# Shaping a minibinder against a CYTH domain-containing protein

The target was a CYTH domain-containing protein from Pseudomonadota.

Target sequence: MNGSTPKYAHAEIERRWLVDLPAAGSLDGLPCCVIDDLYVADTRLRLRRMEDAASTVVFKFCKKYGGEDISEAIANLYLTEAQYRTLSGLPGQRVRKRRYAIAGGALDIYGGVSSLAIFEIEFATVAEAVSYRPPAFARVEVTRDPAYSGAALAVSRGVPAR

Starting binder: MDDDLYLVIKRDGKQQIWRIGLDGKVISERVASASSPIRLSDSRESETPDSDSGGYSIAFYFGSKIEVDDDLDEER

Predicted starting complex, target first:
């Protein structure tokens, strides 16, 4: 781990559920942002542009180090717009989603032929993750379902591969 | 020991070498010929390139200082 993981990498401990949108109530007034992701082809790299309602834009480049378990070491790079543009031409799968802050986590709504909503929440420790009981709108846990990984959703819910 | 992260992007005959600080931000950028060898000043290389398909590659390096033969900053 140490030889392949930089000091600024951190453990990401996360659980994810399919959402019953009617049960979540109104999303009006919640903090929200639009997320554009590029999952770089044949890699574990994700380039992200996030824009909130106040037009503040953040550019990130994420590398995943430890596979797909509940706890994974990740590194986040924070880019200028010029640096983002340098990477944005890389091949890969692109997806756009709207993210709402709710219930201590994030409710992501993916567009496409039919709406899909995913609730995800990050934990400080594995013990907290294991004991967590989700809100009622978080209906079907998909934490370990590869069809609902961000990369897989970029394929199924995004722009077709170019 | 150098704890910095380096991102190397090779495409179009050139390689961009980004040094990334502990806060995750790029602190310097260098450009060299894609054919120039990258030399690691410490044998504790921490990972291999992520991709080399479609005429480009991208790789991360940890725990080593990266050196490259000088054609940096020439024709930007």
């Amino acid at each position: 781990m140490n030889g392949s993981t930089p000091k600024y990498a951190h453990a990401e401990i996360e659980r994810r559920w399919l959402v019953d949108l009617p049960a979540a109530g109104s999303l009006d007034g919640l903090p929200c942002c639009v997320i554009d992701d590029l999952y770089v082809a044949d890699t574990r790299l994700r380039l992200r542009r996030m824009e909130d309602a106040a037009s503040t834009v953040v550019f990130k480049f994420c590398k995943k180090y430890g596979g797909e378990d509940i706890s994974e070491a990740i590194a986040n790079l924070y880019l200028t717009e010029a640096q983002y543009r340098t990477l944005s031409g890389l091949p890969g799968q692109r997806v756009r989603k709207r993210r709402y802050a709710i219930a201590g986590g994030a409710l992501d709504i993916y567009g496409g032929v039919s709406s899909l909503a995913i609730f995800e929440i990050e934990f400080a420790t594995v013990a907290e993750a294991v004991s967590y009981r989700p809100p009622a709108f978080a209906r079907v846990e998909v934490t370990r379902d590869p069809a609902y990984s961000g990369a897989a959703l970029a394929v199924s819910r995004g722009v077709p591969a170019r | 020991m150098d704890d910095d992260l380096y991102l190397v992007i090779k495409r179009d005959g050139k390689q961009q070498i980004w040094r990334i600080g502990l806060d995750g931000k790029v602190i310097s950028e260098r450009v060299a010929s894609a054919s120039s060898p990258i030399r690691l000043s410490d044998s504790r290389e921490s990972e291999t390139p992520d991709s080399d398909s479609g005429g480009y590659s991208i790789a991360f390096y940890f725990g080593s200082k990266i050196e490259v033969d000088d054609d940096l900053d020439e024709e930007r």

All structures and binding outcomes here were computed, and none came from an experiment.

## The aromatic contacts and their neighbors

Step 1 made three swaps in the binder: Leu5Tyr, Ile20Leu and Tyr56His. Leu5 had rested on target Tyr8, Ile20 on target Leu77, and Tyr56 on target Leu90 and Pro91. The modeled complex suggested looser binding, so the starting design remained the baseline. Tyr5 added target Pro6 and Leu20 kept its partner, but His56 lost Pro91. The smaller, more polar ring may have covered that nonpolar patch less well.

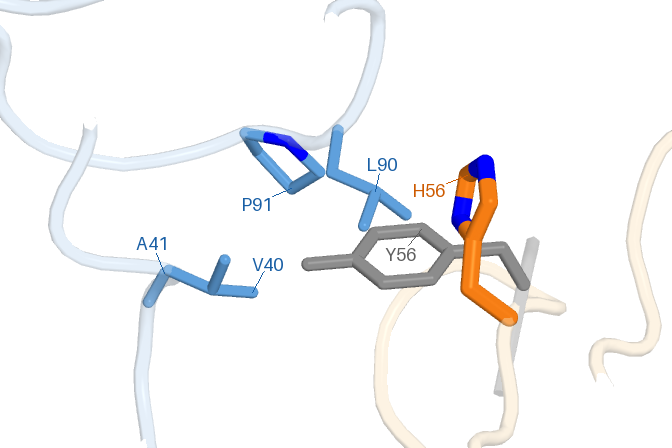
Tyr56His near target Leu90 and Pro91, with the old side chain gray, the new one orange and target residues blue. Here and below, any dashes link polar atoms that lie close in one sampled model; only those that persist from model to model count as bonds in the text.

Step 2 tried Trp18Phe, Leu22Pro and Phe62Ser. Trp18 had covered target Gln83, Thr86 and Leu87, Leu22 had met target Lys7 and Tyr8, and Phe62 target Pro6 and Tyr65. The variant was predicted to bind worse than the baseline. Pro22 retained only Tyr8, while Phe18 merely grazed Gln83 and Ser62 grazed Lys7. Shrinking two large aromatics likely gave up buried surface.

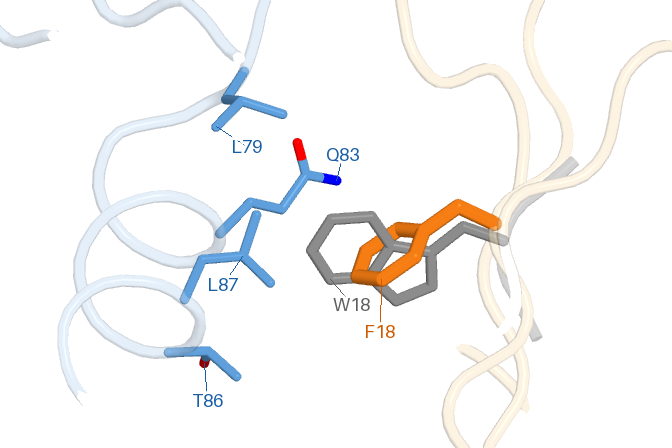
Trp18Phe beside target Gln83, Thr86 and Leu87.

Step 3 combined Asp3Pro, Ile20Leu and Glu29Asp. Asp3 had brushed target Lys7 and Tyr8, Ile20 had lain against target Leu77, and Glu29 had hydrogen-bonded to target Gln83. Binding was expected to be far weaker than the baseline's. The binder could not be placed reliably, leaving no contacts to interpret. The shorter aspartate may have fallen short of Gln83.

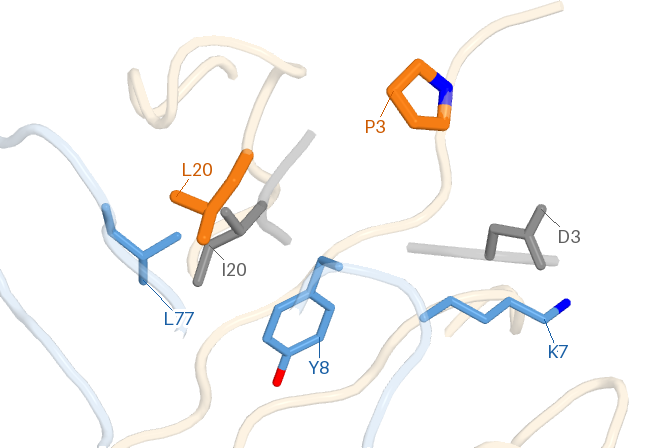
Ile20Leu and Asp3Pro with target Lys7, Tyr8 and Leu77.

Step 4 paired Arg11Leu with Phe62Tyr. Arg11 had hydrogen-bonded to the backbone of target Thr86, and Phe62 had touched target Pro6 and Tyr65. There was reason to expect stronger binding, and both swaps entered the baseline. Leu11 lightly touched target Thr86 and Leu90, Tyr62 lay on target Pro6 and Tyr8, and binder Gln16 settled against Thr86. Leucine may have suited the nonpolar surroundings of Leu90, although neither swap was tested alone.

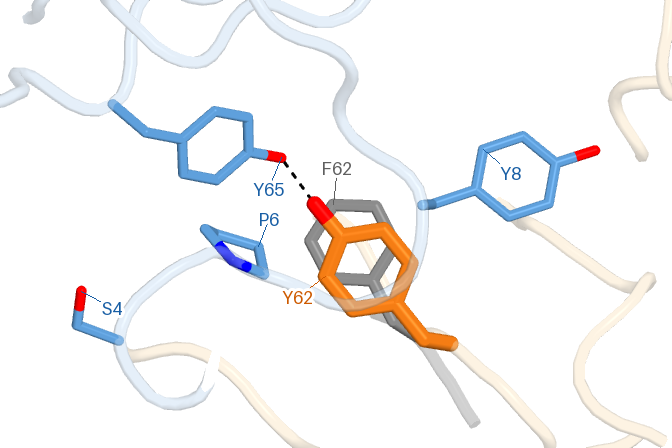
Phe62Tyr among target Pro6, Tyr8 and Tyr65.

Step 5 introduced Leu11Ile, Phe60Ile and Tyr62Trp. Leu11 had skimmed target Thr86 and Leu90, Phe60 had spanned target Leu45, Lys63 and Leu77, and Tyr62 had met target Pro6 and Tyr8. Had these swaps been adopted, the predicted hold would have been much weaker. Ile11 leaned on Leu90 and Trp62 kept both partners, but Ile60 reached only Lys63, and binder Asp50 lost target Leu45. Removing the broad ring at position 60 was a plausible cause.

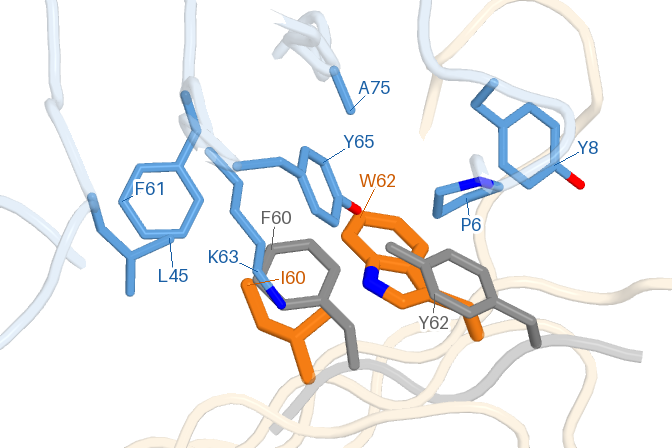
Tyr62Trp and Phe60Ile with target Pro6, Tyr8, Leu45 and Lys63.

Step 6 made Leu22Phe, Asp23Leu and Tyr62Phe. Leu22 had contacted target Tyr8, Asp23 had grazed target Tyr78, and Tyr62 had rested on target Pro6 and Tyr8. The model suggested much looser binding than the baseline's. Neither new phenylalanine found a stable partner, and Leu23 stayed marginal. Binder Glu45 engaged target Lys63 and Tyr65, but binder Glu47 left Tyr65 and binder Gln16 left target Thr86. The altered loop may have disturbed the wider fit.

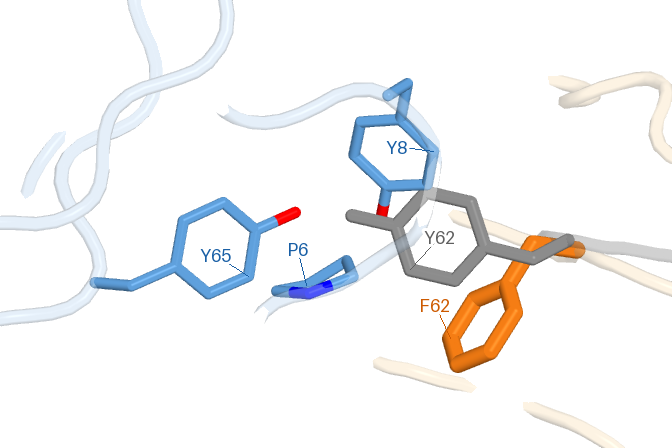
Tyr62Phe beside target Pro6, Tyr8 and Tyr65.

## Around target Lys63 and Tyr78

Step 7 brought Leu5Tyr, Glu47Asp and Pro49Tyr. Leu5 had touched target Tyr8, Glu47 had formed a salt bridge with target Lys63 and a hydrogen bond with target Tyr65, and Pro49 had lacked a consistent partner. This variant was predicted to bind better, and it became the baseline.

Tyr5 stayed on Tyr8, and Asp47 kept the salt bridge while giving up Tyr65. Tyr49 spread over target Thr43, Leu45 and Lys63, taking over packing from binder Asp50. An aromatic ring plausibly covered this partly nonpolar surface better than a small charged side chain had, though its contribution was not isolated.

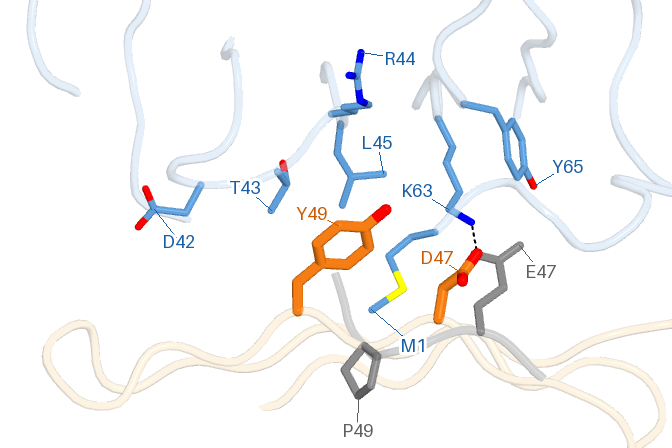
Glu47Asp and Pro49Tyr with target Thr43, Leu45, Lys63 and Tyr65.

Step 8 joined Trp18Asn to Phe60Ile. Trp18 had lain along target Gln83, Thr86 and Leu87, and Phe60 against target Leu45 and Lys63. Expected binding fell far below the baseline's. No dependable bound arrangement emerged. Losing large rings from two patches probably removed too much packing.

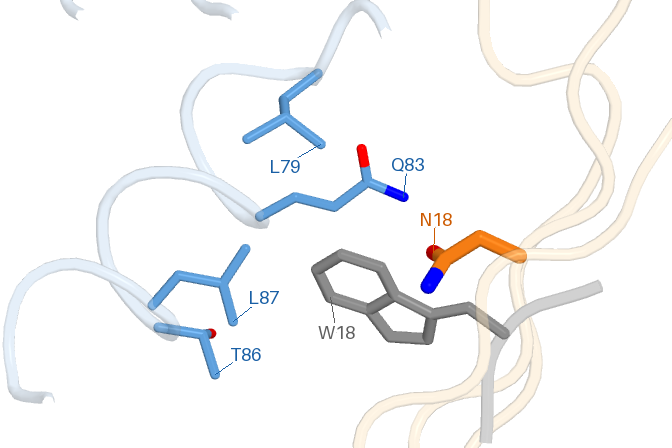
Trp18Asn near target Gln83, Thr86 and Leu87.

Step 9 tested Gly24Ile, Asp47Gln and Tyr49His. Gly24 had shared a backbone hydrogen bond with target Tyr78, Asp47 had paired with target Lys63, and Tyr49 had covered target Thr43, Leu45 and Lys63. There were grounds to expect much weaker binding. The binder's position became uncertain. A branched residue might have strained the glycine loop, and neutral glutamine could not have preserved the salt bridge.

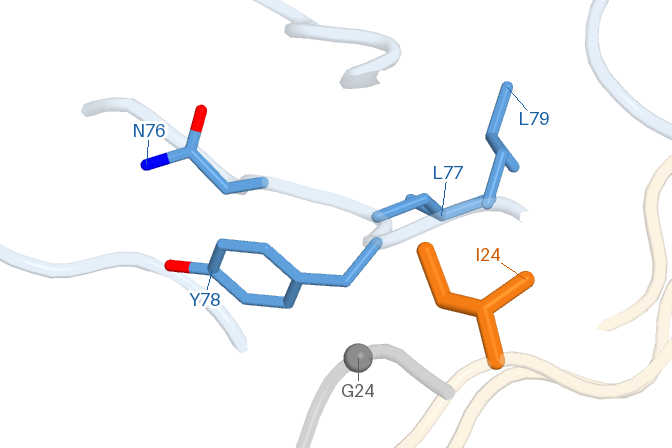
Gly24Ile, overlaid on the baseline pose, near target Leu77 and Tyr78.

## The target's helix and its N-terminal loop

Step 10 applied Tyr5Leu and Leu11Lys. Tyr5 had sat on target Tyr8, and Leu11 by now on target Gly89 and Leu90. With these swaps, the target was expected to be held more weakly. Leu5 kept Tyr8, but Lys11 only skimmed its partners, and binder Tyr49 lost target Lys63. A charged side chain seemed a poorer match for the end of the helix.

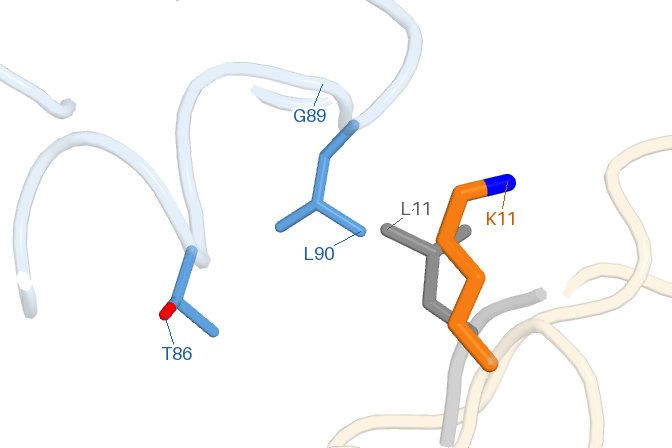
Leu11Lys beside target Thr86, Gly89 and Leu90.

Step 11 combined Leu11Arg, Glu45Met and Tyr49Phe. Leu11 had pressed on target Gly89 and Leu90, Glu45 had brushed target Ser4 and Thr5, and Tyr49 had covered target Thr43, Leu45 and Lys63. The modeled complex pointed to looser binding than the baseline's. Arg11 kept Leu90 and hydrogen-bonded to the Gly89 backbone, Met45 rested on Ser4, and Phe49 retained its partners. Binder Asp3 lost target Lys7, but the contacts offered no clear explanation.

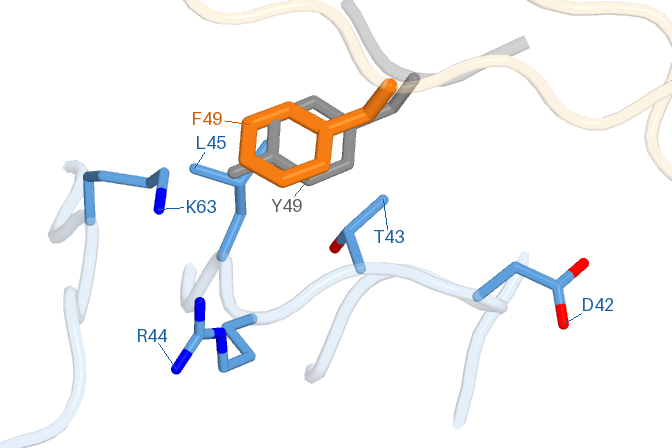
Tyr49Phe with target Thr43, Leu45 and Lys63.

Step 12 made Asp4Ile, Trp18Phe and Ile58Arg. Asp4 had grazed target Tyr8, Trp18 had covered the target helix from Gln83 to Leu87, and Ile58 had touched target Leu45 and Leu90. The variant was computed to bind far worse. Its placement was unreliable, but putting a charge against two leucines was likely costly, as was shrinking the tryptophan.

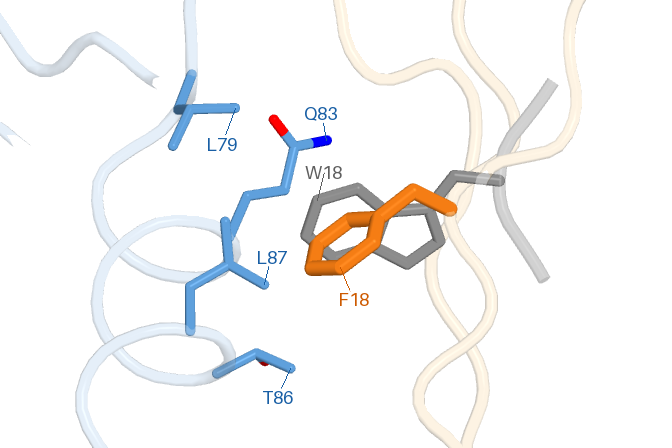
Trp18Phe, overlaid on the baseline pose, near target Gln83, Thr86 and Leu87.

Step 13 tried Tyr56Phe, Tyr62Phe and Gly63Ala. Tyr56 had lain on target Leu90 and Pro91 and hydrogen-bonded to the backbone of target Ala41. Tyr62 had touched target Tyr8 and hydrogen-bonded to target Lys63 and Tyr65, while binder Gly63 had made no lasting contact. Binding was expected to be stronger than the baseline's, and all three swaps were carried forward.

Phe56 added target Val40 and Thr43 to its packing, Phe62 moved onto target Ser4, Thr5 and Pro6, and Ala63 remained unengaged. Binder Tyr5 gained Pro6 and a hydrogen bond to Tyr65, and binder Ile20 reached Tyr8. Broader packing apparently outweighed the lost hydroxyl bonds. Tyr62Phe had also appeared in step 6, so its value may have depended on its companions.

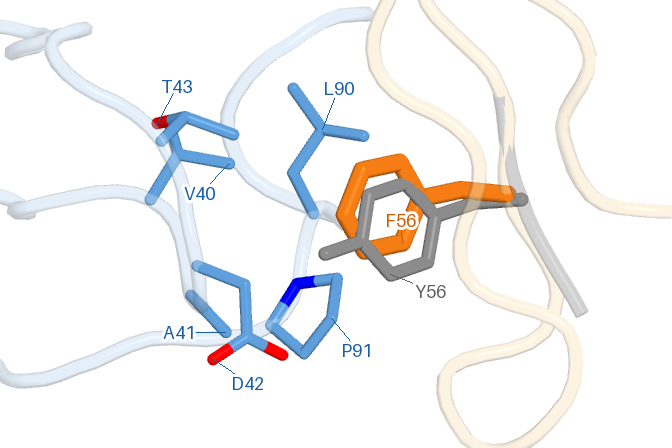
Tyr56Phe among target Val40, Thr43, Leu90 and Pro91.

Step 14 introduced Trp18Thr, Glu45Leu and Phe62His. Trp18 had rested on the target helix, Glu45 had hydrogen-bonded to the backbone of target Ser4, and Phe62 had covered target Ser4 through Pro6. If adopted, these swaps were predicted to weaken the hold greatly. No trustworthy complex was obtained. Threonine was probably too small to replace tryptophan, and a leucine side chain could not supply the hydrogen bond.

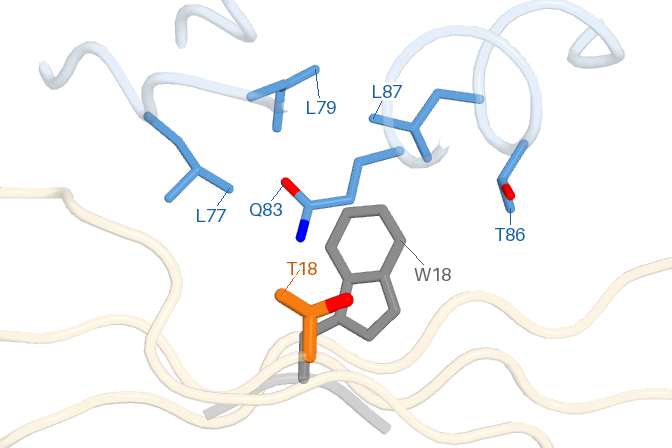
Trp18Thr, overlaid on the baseline pose, near target Gln83, Thr86 and Leu87.

Step 15 brought Tyr5Glu, Ile20Tyr and Arg44Gln. Tyr5 had engaged target Pro6, Tyr8 and Tyr65, Ile20 had touched target Tyr8 and Leu77, and Arg44 had hydrogen-bonded to the backbone of target Gly3. So altered, the binder would be expected to grip far more weakly. Glu5 kept only Tyr8, now with a hydrogen bond, and Gln44 just brushed target Ser4. Tyr20 hydrogen-bonded to target Gln83 while binder Glu29 lost its own bond there, suggesting that the bulky ring displaced existing contacts.

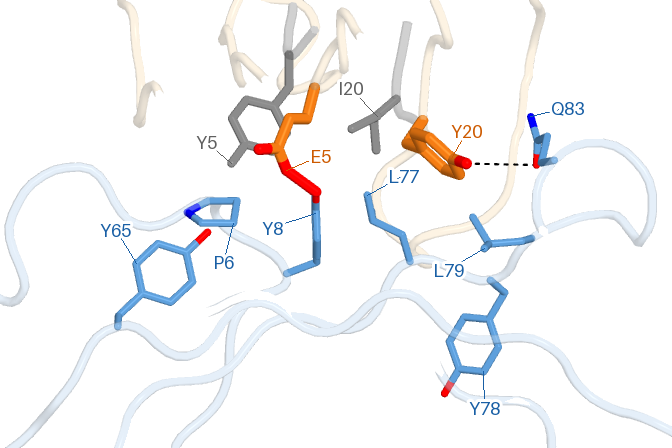
Tyr5Glu and Ile20Tyr with target Tyr8, Tyr65, Leu77 and Gln83.

## The patch around target Leu90

Step 16 tested Ile9Val, Val26Ile and Phe56Arg. Ile9 had met target Leu87, Val26 target Leu77 and Gln83, and Phe56 target Val40, Thr43, Leu90 and Pro91. The model indicated much looser binding than the baseline's. The binder shifted, leaving Val9 without a regular partner, Ile26 on Leu77 alone, and Arg56 grazing target Thr86. Arginine probably suited the nonpolar patch poorly, and valine may have been too short.

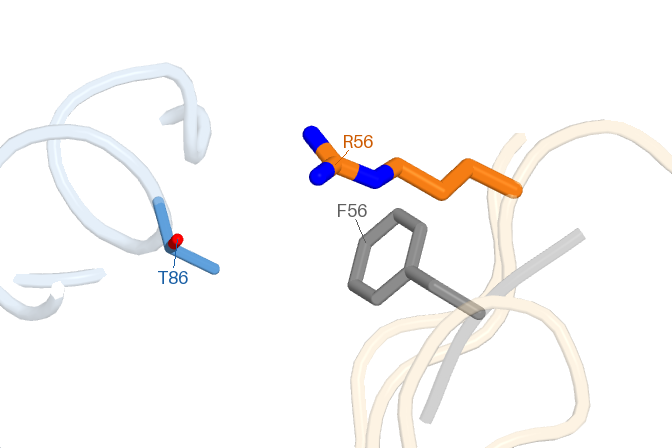
Phe56Arg near target Thr86, with the baseline binder overlaid on the variant's pose.

Step 17 combined Lys25Ser, Tyr49Phe and Ile58Glu. Lys25 had skimmed target Leu77 and Tyr78, Tyr49 had covered target Thr43, Leu45 and Lys63, and Ile58 had bridged target Leu45 and Leu90. The variant was predicted to bind much worse. In a shifted arrangement, Ser25 brushed Tyr78, Glu58 held no stable contact, and Phe49 moved to target Val40, Leu90 and Pro91. The cost of burying a carboxylate against leucines may have driven the move.

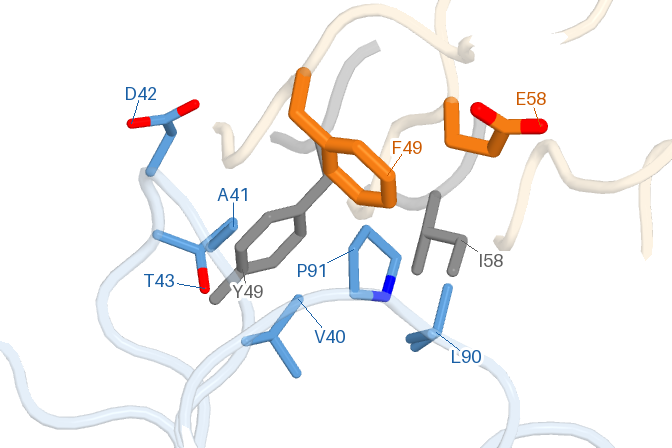
Tyr49Phe and Ile58Glu near target Val40, Leu90 and Pro91, with the baseline binder overlaid on the variant's pose.

## The whole interface

The best design came from step 13, with a confidently modeled interface and far better predicted binding than the start. It carried Leu5Tyr, Arg11Leu, Glu47Asp, Pro49Tyr, Tyr56Phe and Gly63Ala, with position 62 back at phenylalanine.

Final binder: MDDDYYLVIKLDGKQQIWRIGLDGKVISERVASASSPIRLSDSRESDTYDSDSGGFSIAFYFASKIEVDDDLDEER

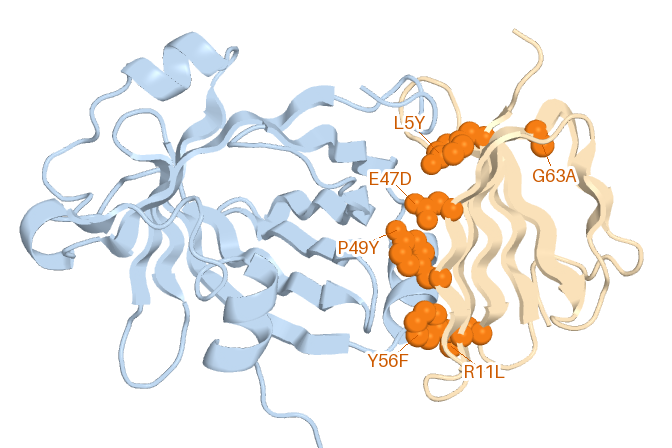
The final complex, with the target pale blue, the binder pale orange and side chains that differ from the start as orange spheres.

Because swaps always came in groups, preferences at single positions remained inferences. The predictions favored broad aromatic coverage: binder Trp18 on the target helix, Tyr49 and Phe60 over target Leu45 and Lys63, Phe56 by target Leu90, and Tyr5 and Phe62 along the target's N-terminal loop. Aliphatic binder residues Leu7, Ile9, Leu11, Ile20 and Ile58 filled out the packing. The favored design also kept an acid at position 47 for target Lys63, Glu29 for target Gln83, Gly24 against the backbone of target Tyr78, and Arg44 and Glu45 for the backbone of target Gly3 and Ser4.

The predictions went against designs that shrank binder Trp18 or Phe60, placed charges at positions 11, 56 or 58, or added bulk to the loop at positions 22 to 24.